Engineer: What surface does this nanobody cover on its target, a histidine kinase/HSP90-like ATPase domain-containing protein from Pedobacter?

Target: MTTIKNIHPLSAVVLFDLLKREFPDYINTKLDAMLNIDFVHVYNEINVLFPDIIAGTALTISVSDQEITITDNGPDNDFKTALLEEHLTNFIQMKAG

Starting nanobody: QVQLVESGGGLVQAGGSLRLSCAASGFISNWLKMAWYRQAPGKEREWVAAIYAFTPGPRYADSVKGRFTISRDNAKNTVYLQMNSLKPEDTAVYYCNVRVSYSAGDKEDYWGQGTQVTVSA

Backbone model:
């Protein structure tokens, strides 16, 4: 679980739209990949899915006025979800700050 | 630090087969790409085949598709290139390449010293 200060602040709706528009190209460039990425927005949470490589919801983003938290829902010791979380964190930090 | 050592090169007649191996010293984590490149005398290094951590299925250069197979043994940190139906134009030094991801999205490529493959007519 990673916590980011929400300085901007970003609402869940604004972050969801930003993620859909920009994050796929960002992370595929970072990973030398062509992943399909799905986002599901429910209230203050955004579920991030990588259906080509991970079953179910890989990462969950929770948005408040003060903090954005990212939860890794992957298997223990999976370097793939850990690396995906790291890049999601870096992306959000660039936008929230 | 990752060190890569290629082996399995040699001299073979056209139509023959060779299997190249690339052994990594130590454990590789956070890898993005494991690949083979080759360089013939007087030519630029060219990509041959790759496997990607975040993309299903291996990829091949058109010139080797259907003849070469890249594979990986997770338990032994070893990447292989099975080369079948070899042609004189496959003659080159073959290099193993591993790209890894560091924190903050930086990437680093590691290269072996190469193994010579010579295909005689």
């Amino acid at each position: 679980m990673t916590t980011i200060k929400n300085i901007h602040p970003l609402s869940a709706v604004v972050l969801f739209d930003l993620l859909k528009r920009e994050f796929p190209d960002y992370i595929n460039t970072k990973l030398d990949a062509m992943l399909n990425i799905d986002f599901v927005h429910v209230y203050n949470e955004i579920n991030v899915l990588f259906p080509d490589i991970i079953a179910g919801t890989a990462l969950t983003i929770s948005v408040s006025d003060q903090e954005i938290t990212i939860t890794d829902n992957g298997p223990d010791n999976d370097f793939k979800t850990a690396l995906l979380e790291e890049h999601l964190t870096n992306f959000i930090q660039m936008k929230a700050g | 630090q990752v060190q890569l050592v290629e082996s399995g090169g040699g001299l073979v007649q056209a139509g023959g087969s060779l299997r190249l191996s690339c052994a990594a010293s130590g454990f590789i984590s956070n890898w993005l790409k494991m690949a083979w490149y080759r360089q013939a005398p007087g030519k630029e290094r060219e990509w041959v085949a790759a496997i990607y951590a975040f993309t299903p299925g291996p990829r091949y250069a058109d010139s080797v598709k259907g003849r070469f197979t890249i594979s990986r043994d997770n338990a032994k940190n070893t990447v292989y290139l099975q080369m079948n139906s070899l042609k004189p134009e496959d003659t080159a030094v073959y290099y193993c390449n591993v790209r890894v991801s560091y924190s903050a999205g930086d990437k680093e490529d590691y290269w072996g010293q190469g193994t010579q493959v010579t295909v005689s007519a």

Analyst: It covers helical and loop residues, including the target's hydrophobic Leu31, Leu35, Ile53 and Phe79 and its charged Lys30, Asp32 and Glu86. Numbering is sequential along each chain, not by an antibody scheme. Every structure and outcome here is computed, not measured.

Engineer: Each step modifies the parent, the best nanobody so far. What about L32I/S101N? In CDR1, Leu32 rests on the target's Leu31, while CDR3's Ser101 grazes its Leu83 and His87.

Analyst: Predicted binding is essentially unchanged, so the parent stays. Ile32 also reaches the target's Asp32, and Asn101 hydrogen-bonds to His87, but added contacts need not add up to a gain.

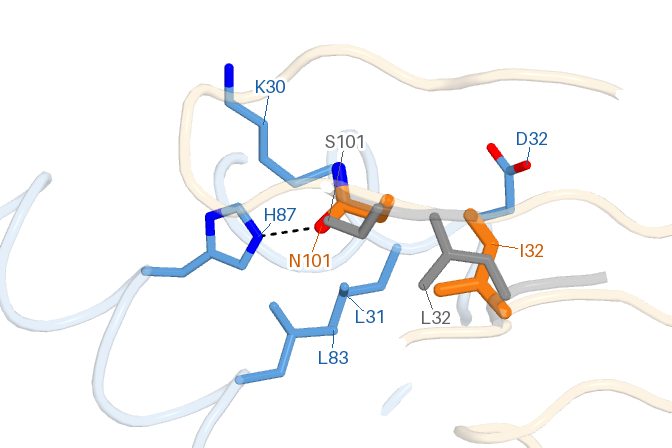
L32I/S101N near target Leu31, Asp32 and His87, with old side chains gray, new ones orange and target residues blue. In every panel, a dashed line is a polar contact in that particular model; the text follows the consensus of the predictions, so the two can differ.

Engineer: And L32F/F54R? Leu32 touches the target's Leu31, and CDR2's Phe54 lies against its Leu31, Leu35, Ile53, Lys80, Leu83 and Leu84.

Analyst: That gives a large predicted loss, with no reliable pose. Burying arginine's charge among hydrophobic residues is probably costly, though Phe32's bulk could also contribute.

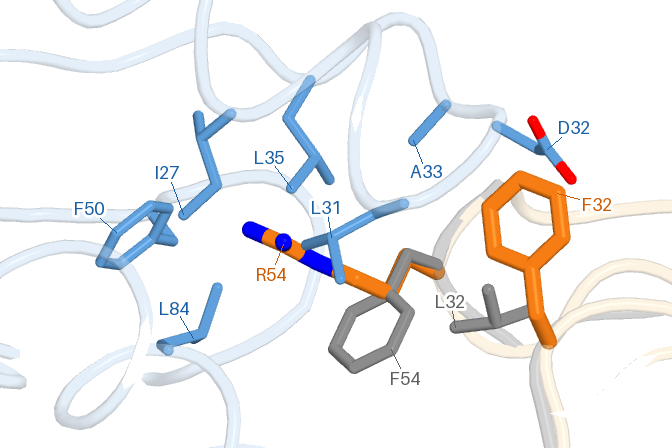
L32F/F54R laid onto the parent's pose, near target Leu31, Asp32 and Leu35.

Engineer: What of W31Q/F54Y? Trp31 leans on the target's Phe79, and Phe54 fills that hydrophobic patch.

Analyst: The predicted loss is large, and the binder's placement becomes uncertain. Glutamine gives up an aromatic contact and tyrosine brings a hydroxyl into greasy surroundings. Either might be responsible.

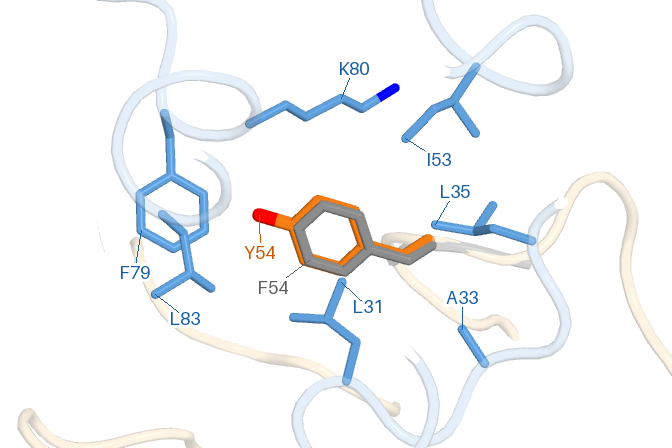
F54Y near target Leu31, Leu35 and Ile53.

Engineer: How about W31F/L32I, at the contacts with the target's Phe79 and Leu31?

Analyst: A predicted gain makes this the new parent. Phe31 still meets Phe79, and Ile32 adds Asp32. The binder's Ser101 now hydrogen-bonds to the target's Lys30 backbone and His87, although its Lys107 stops packing against Lys30. CDR3 may sit better, but neither substitution can take sole credit.

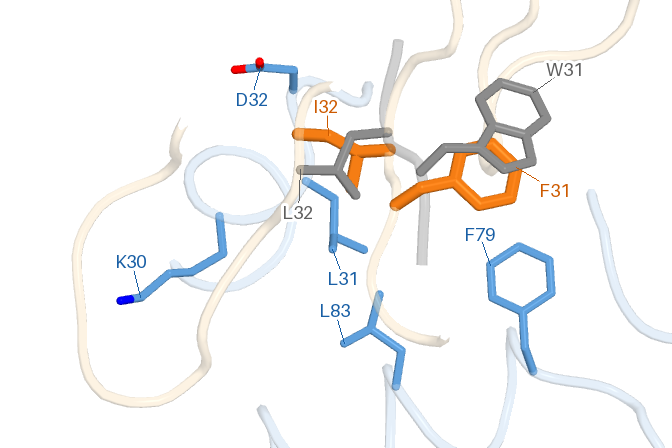
W31F/L32I near target Leu31, Asp32 and Phe79.

Engineer: And F31W/F54V? Phe31 touches the target's Phe79, while Phe54 spans the patch from Leu31 to Leu84.

Analyst: This is a predicted gain, and it becomes the parent. The restored Trp31 meets Phe79, and Val54 keeps only Leu31, Leu35 and Ile53. The binder's Pro56 picks up Ile53 and its Tyr102 makes a backbone hydrogen bond to Lys30, while bonds to the target's Lys80 and His87 disappear. A smaller hydrophobic residue may let the loops settle differently.

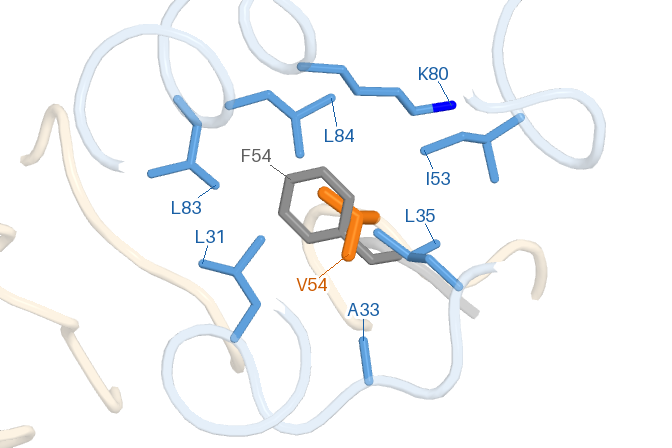
F54V near target Leu31, Leu35 and Ile53.

Engineer: What does S103H/K107Q do in CDR3? Ser103 makes backbone hydrogen bonds with the target's Lys30 and Asn90 and nestles against Glu86, His87 and Asn90. Lys107 bonds to the target's Thr29 backbone and forms a salt bridge with Asp32.

Analyst: It brings a large predicted loss and no dependable pose. Glutamine cannot keep the salt bridge, and histidine may crowd serine's site.

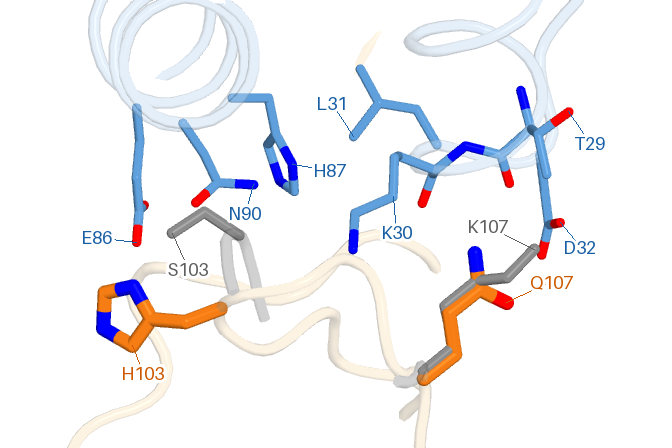
S103H/K107Q laid onto the parent's pose, near target Asp32, Glu86 and Asn90.

Engineer: What about I32T/S101A? Ile32 lies on the target's Leu31 and Asp32, and Ser101 hydrogen-bonds to its Lys30 backbone.

Analyst: The predicted loss is large, leaving the pose unresolved. Threonine makes a hydrophobic contact more polar and alanine removes a hydroxyl, so both are plausible causes.

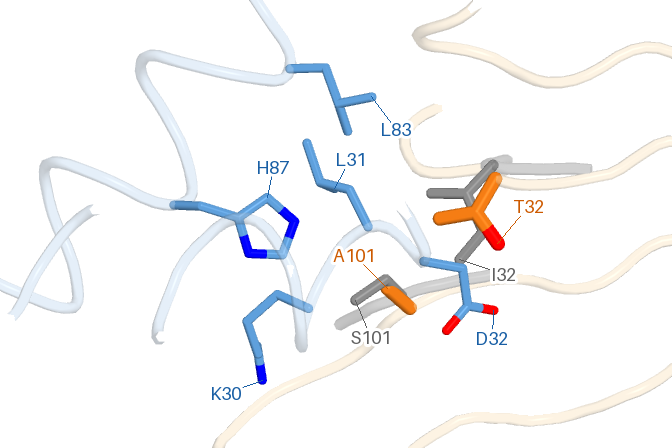
I32T/S101A laid onto the parent's pose, near target Lys30, Leu31 and Asp32.

Engineer: And S103H/G105T? Both original residues make backbone hydrogen bonds with the target's Lys30.

Analyst: Another large predicted loss follows, without a credible pose. Glycine allows backbone angles that threonine resists, so the loop may distort, though His103 could be enough by itself.

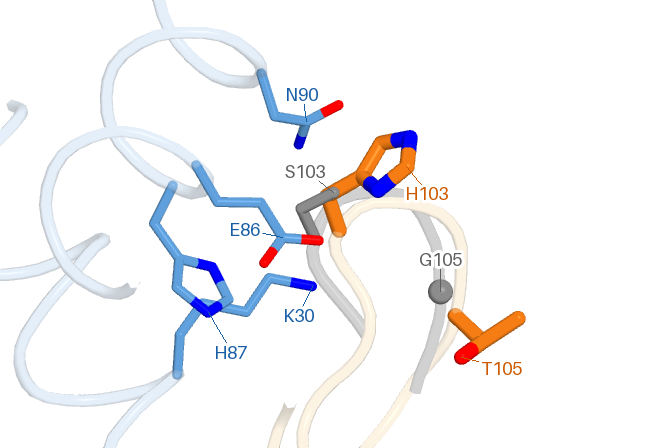
S103H/G105T near target Lys30, Glu86 and Asn90.

Engineer: How does R99S/A104V fare? Arg99 forms a salt bridge with the target's Asp32, and Ala104 just brushes its Asn90.

Analyst: It suffers a large predicted loss, and no pose is trustworthy. Removing the charge pair is the likelier cause, but valine's effect is not separated out.

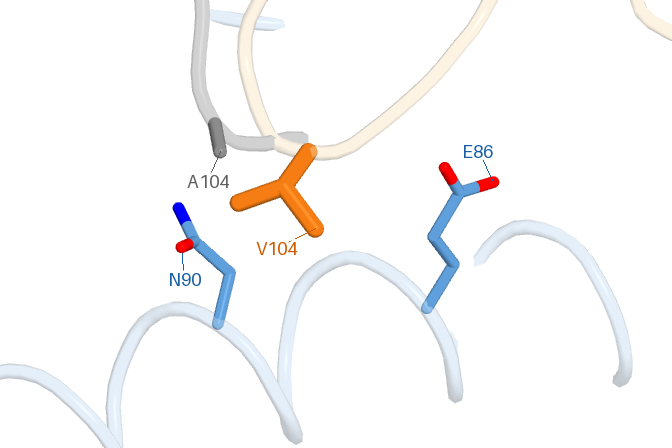
A104V near target Glu86 and Asn90.

Engineer: What about I32V/S103T? Ile32 touches the target's Leu31 and Asp32, and Ser103 sits against Glu86, His87 and Asn90.

Analyst: Even these conservative substitutions give a large predicted loss. Val32 keeps Leu31 but loses Asp32, while Thr103 retains serine's contacts. So small a difference hardly explains the drop.

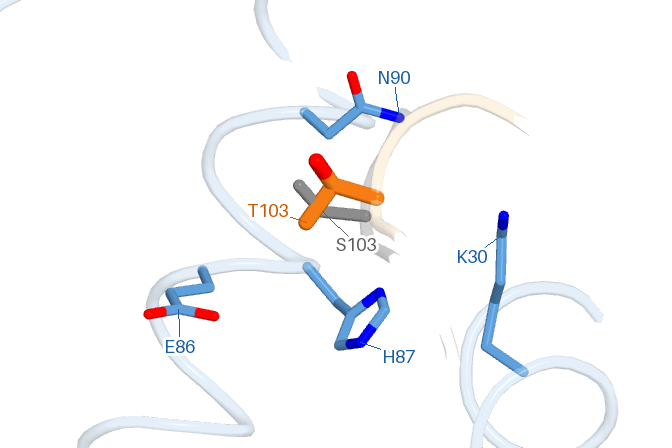
S103T near target Lys30, Glu86, His87 and Asn90.

Engineer: And A53K/G105P? Ala53 rests on the target's Phe79, and Gly105 bonds through its backbone to Lys30.

Analyst: The result is a large predicted loss with no settled pose. Lysine may be too long and polar beside Phe79, and proline restricts the backbone and lacks an amide hydrogen.

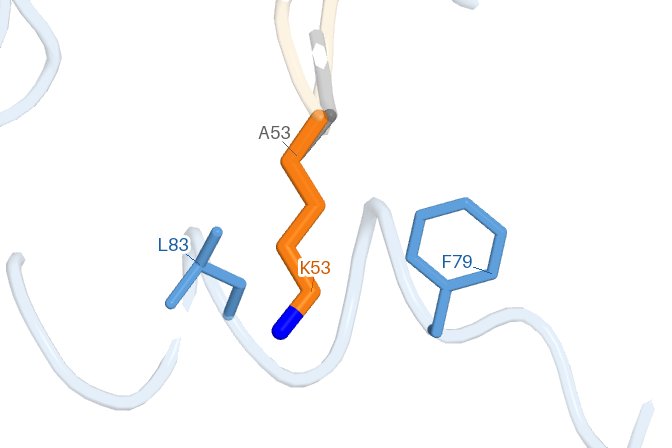
A53K near target Phe79 and Leu83.

Engineer: What of I32M/P56I? Ile32 covers the target's Leu31 and Asp32, and Pro56 touches its Ile53.

Analyst: Both stay hydrophobic, yet the predicted loss is large and the pose uncertain. Isoleucine's shape or proline's rigidity may matter beyond greasiness.

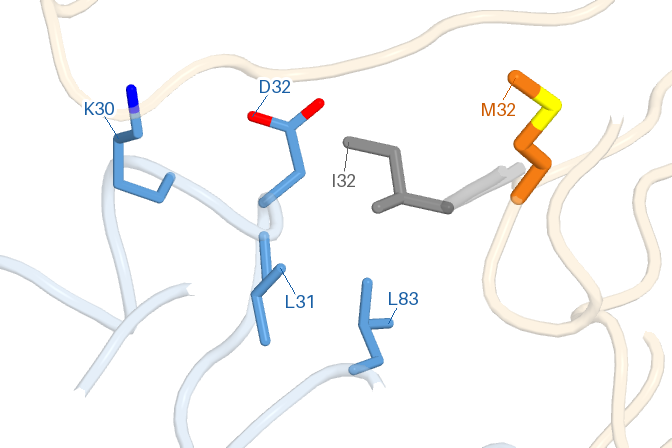
I32M laid onto the parent's pose, near target Leu31 and Asp32.

Engineer: And I32L/S103R, at the contacts with the target's Leu31 and Asp32 and its Glu86, His87 and Asn90?

Analyst: This too is a large predicted loss, with no convincing pose. Leu32 is tolerated in the starting design, which casts suspicion on arginine's bulk, although the background differs.

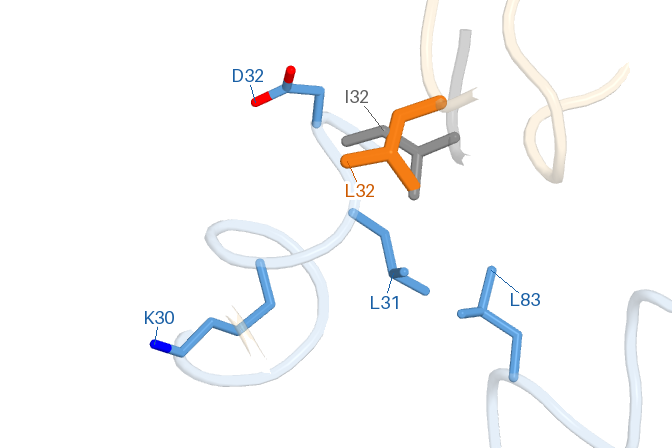
I32L near target Leu31 and Asp32.

Engineer: How about S29M/S103R? CDR1's Ser29 only skims the target's Phe79 and Leu83, while Ser103 bonds to Lys30 and Asn90.

Analyst: The predicted loss is large, and the binder has no clear placement. Arg103 is again a suspect, despite the nearby negative charge of the target's Glu86, but Met29 cannot be cleared.

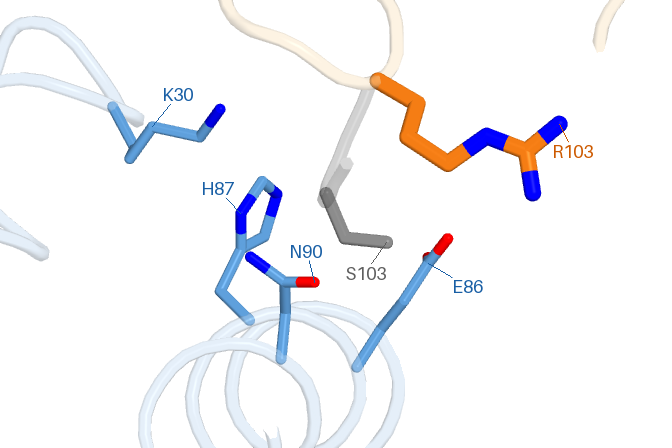
S29M/S103R is shown at position 103, laid onto the parent's pose near target Glu86 and Asn90.

Engineer: And S29R/S103Y, replacing the same serines, one beside the target's Phe79 and Leu83 and the other against Glu86, His87 and Asn90?

Analyst: A large predicted loss results. Arg29 gains a salt bridge with Glu86, and Tyr103 keeps the backbone bonds but loses His87. The ring may fit poorly, though these contacts do not fully account for the loss.

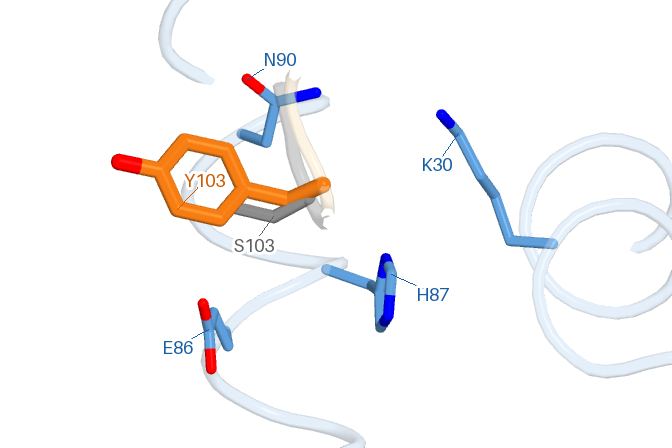
S103Y near target Glu86, His87 and Asn90.

Engineer: What about V54W/S103G? Val54 touches the target's Leu31, Leu35 and Ile53, and Ser103 links Lys30 with the helix bearing Asn90.

Analyst: It shows a large predicted loss. Trp54 reaches Lys80, Leu83 and Leu84 but gives up Leu35, and Gly103 keeps only its bond to Asn90. The binder's Phe27 and Ser29 replace Trp31 and Ala53 against Phe79, and Pro56 leaves Ile53. Tryptophan may shift the binder while glycine loosens CDR3.

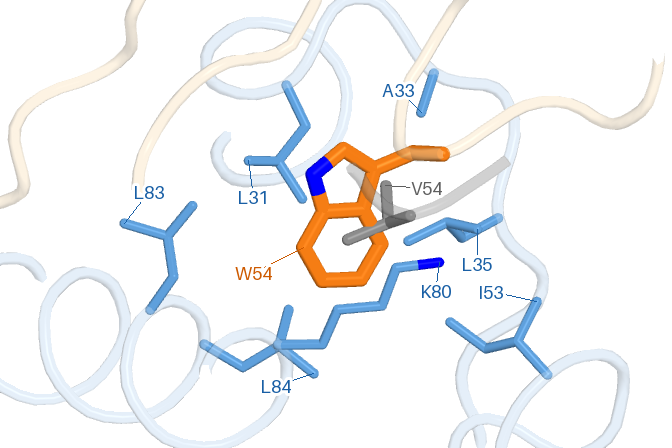
V54W near target Leu31, Leu35, Ile53 and Leu83.

Engineer: Which design comes out best?

Analyst: The parent formed by F31W/F54V does. It differs from the start by L32I/F54V, with a large predicted gain and a confidently modelled interface.

Final nanobody: QVQLVESGGGLVQAGGSLRLSCAASGFISNWIKMAWYRQAPGKEREWVAAIYAVTPGPRYADSVKGRFTISRDNAKNTVYLQMNSLKPEDTAVYYCNVRVSYSAGDKEDYWGQGTQVTVSA

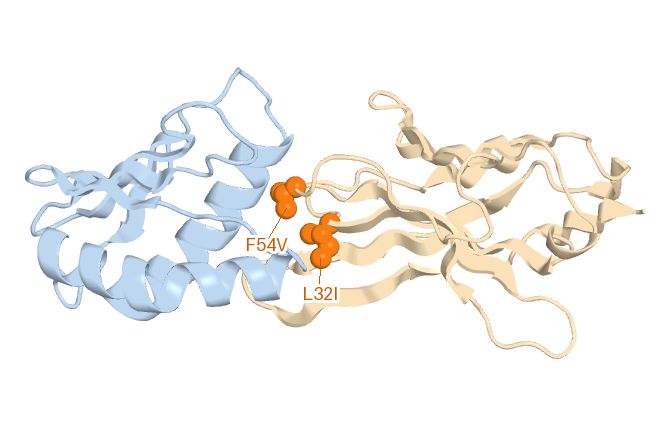
The final complex, with the target pale blue, the binder pale orange and side chains that differ from the start as orange spheres.

Engineer: So what does this target want from a binder?

Analyst: The predictions favor an aromatic residue at binder position 31 and a small Ala53 against the target's Phe79, Ile32 against its Leu31 and Asp32, and compact, hydrophobic Val54 and Pro56 at its Leu31, Leu35 and Ile53 patch. In CDR3, they favor positive Arg99 and Lys107 beside the target's Asp32, with Ser101, Tyr102, Ser103 and Gly105 hydrogen-bonding to its Lys30, mostly through the backbone.

They argue against polar groups or tryptophan at binder position 54, removing those positive charges, and replacing Ser103 or Gly105. Because every step pairs substitutions, each preference remains an inference.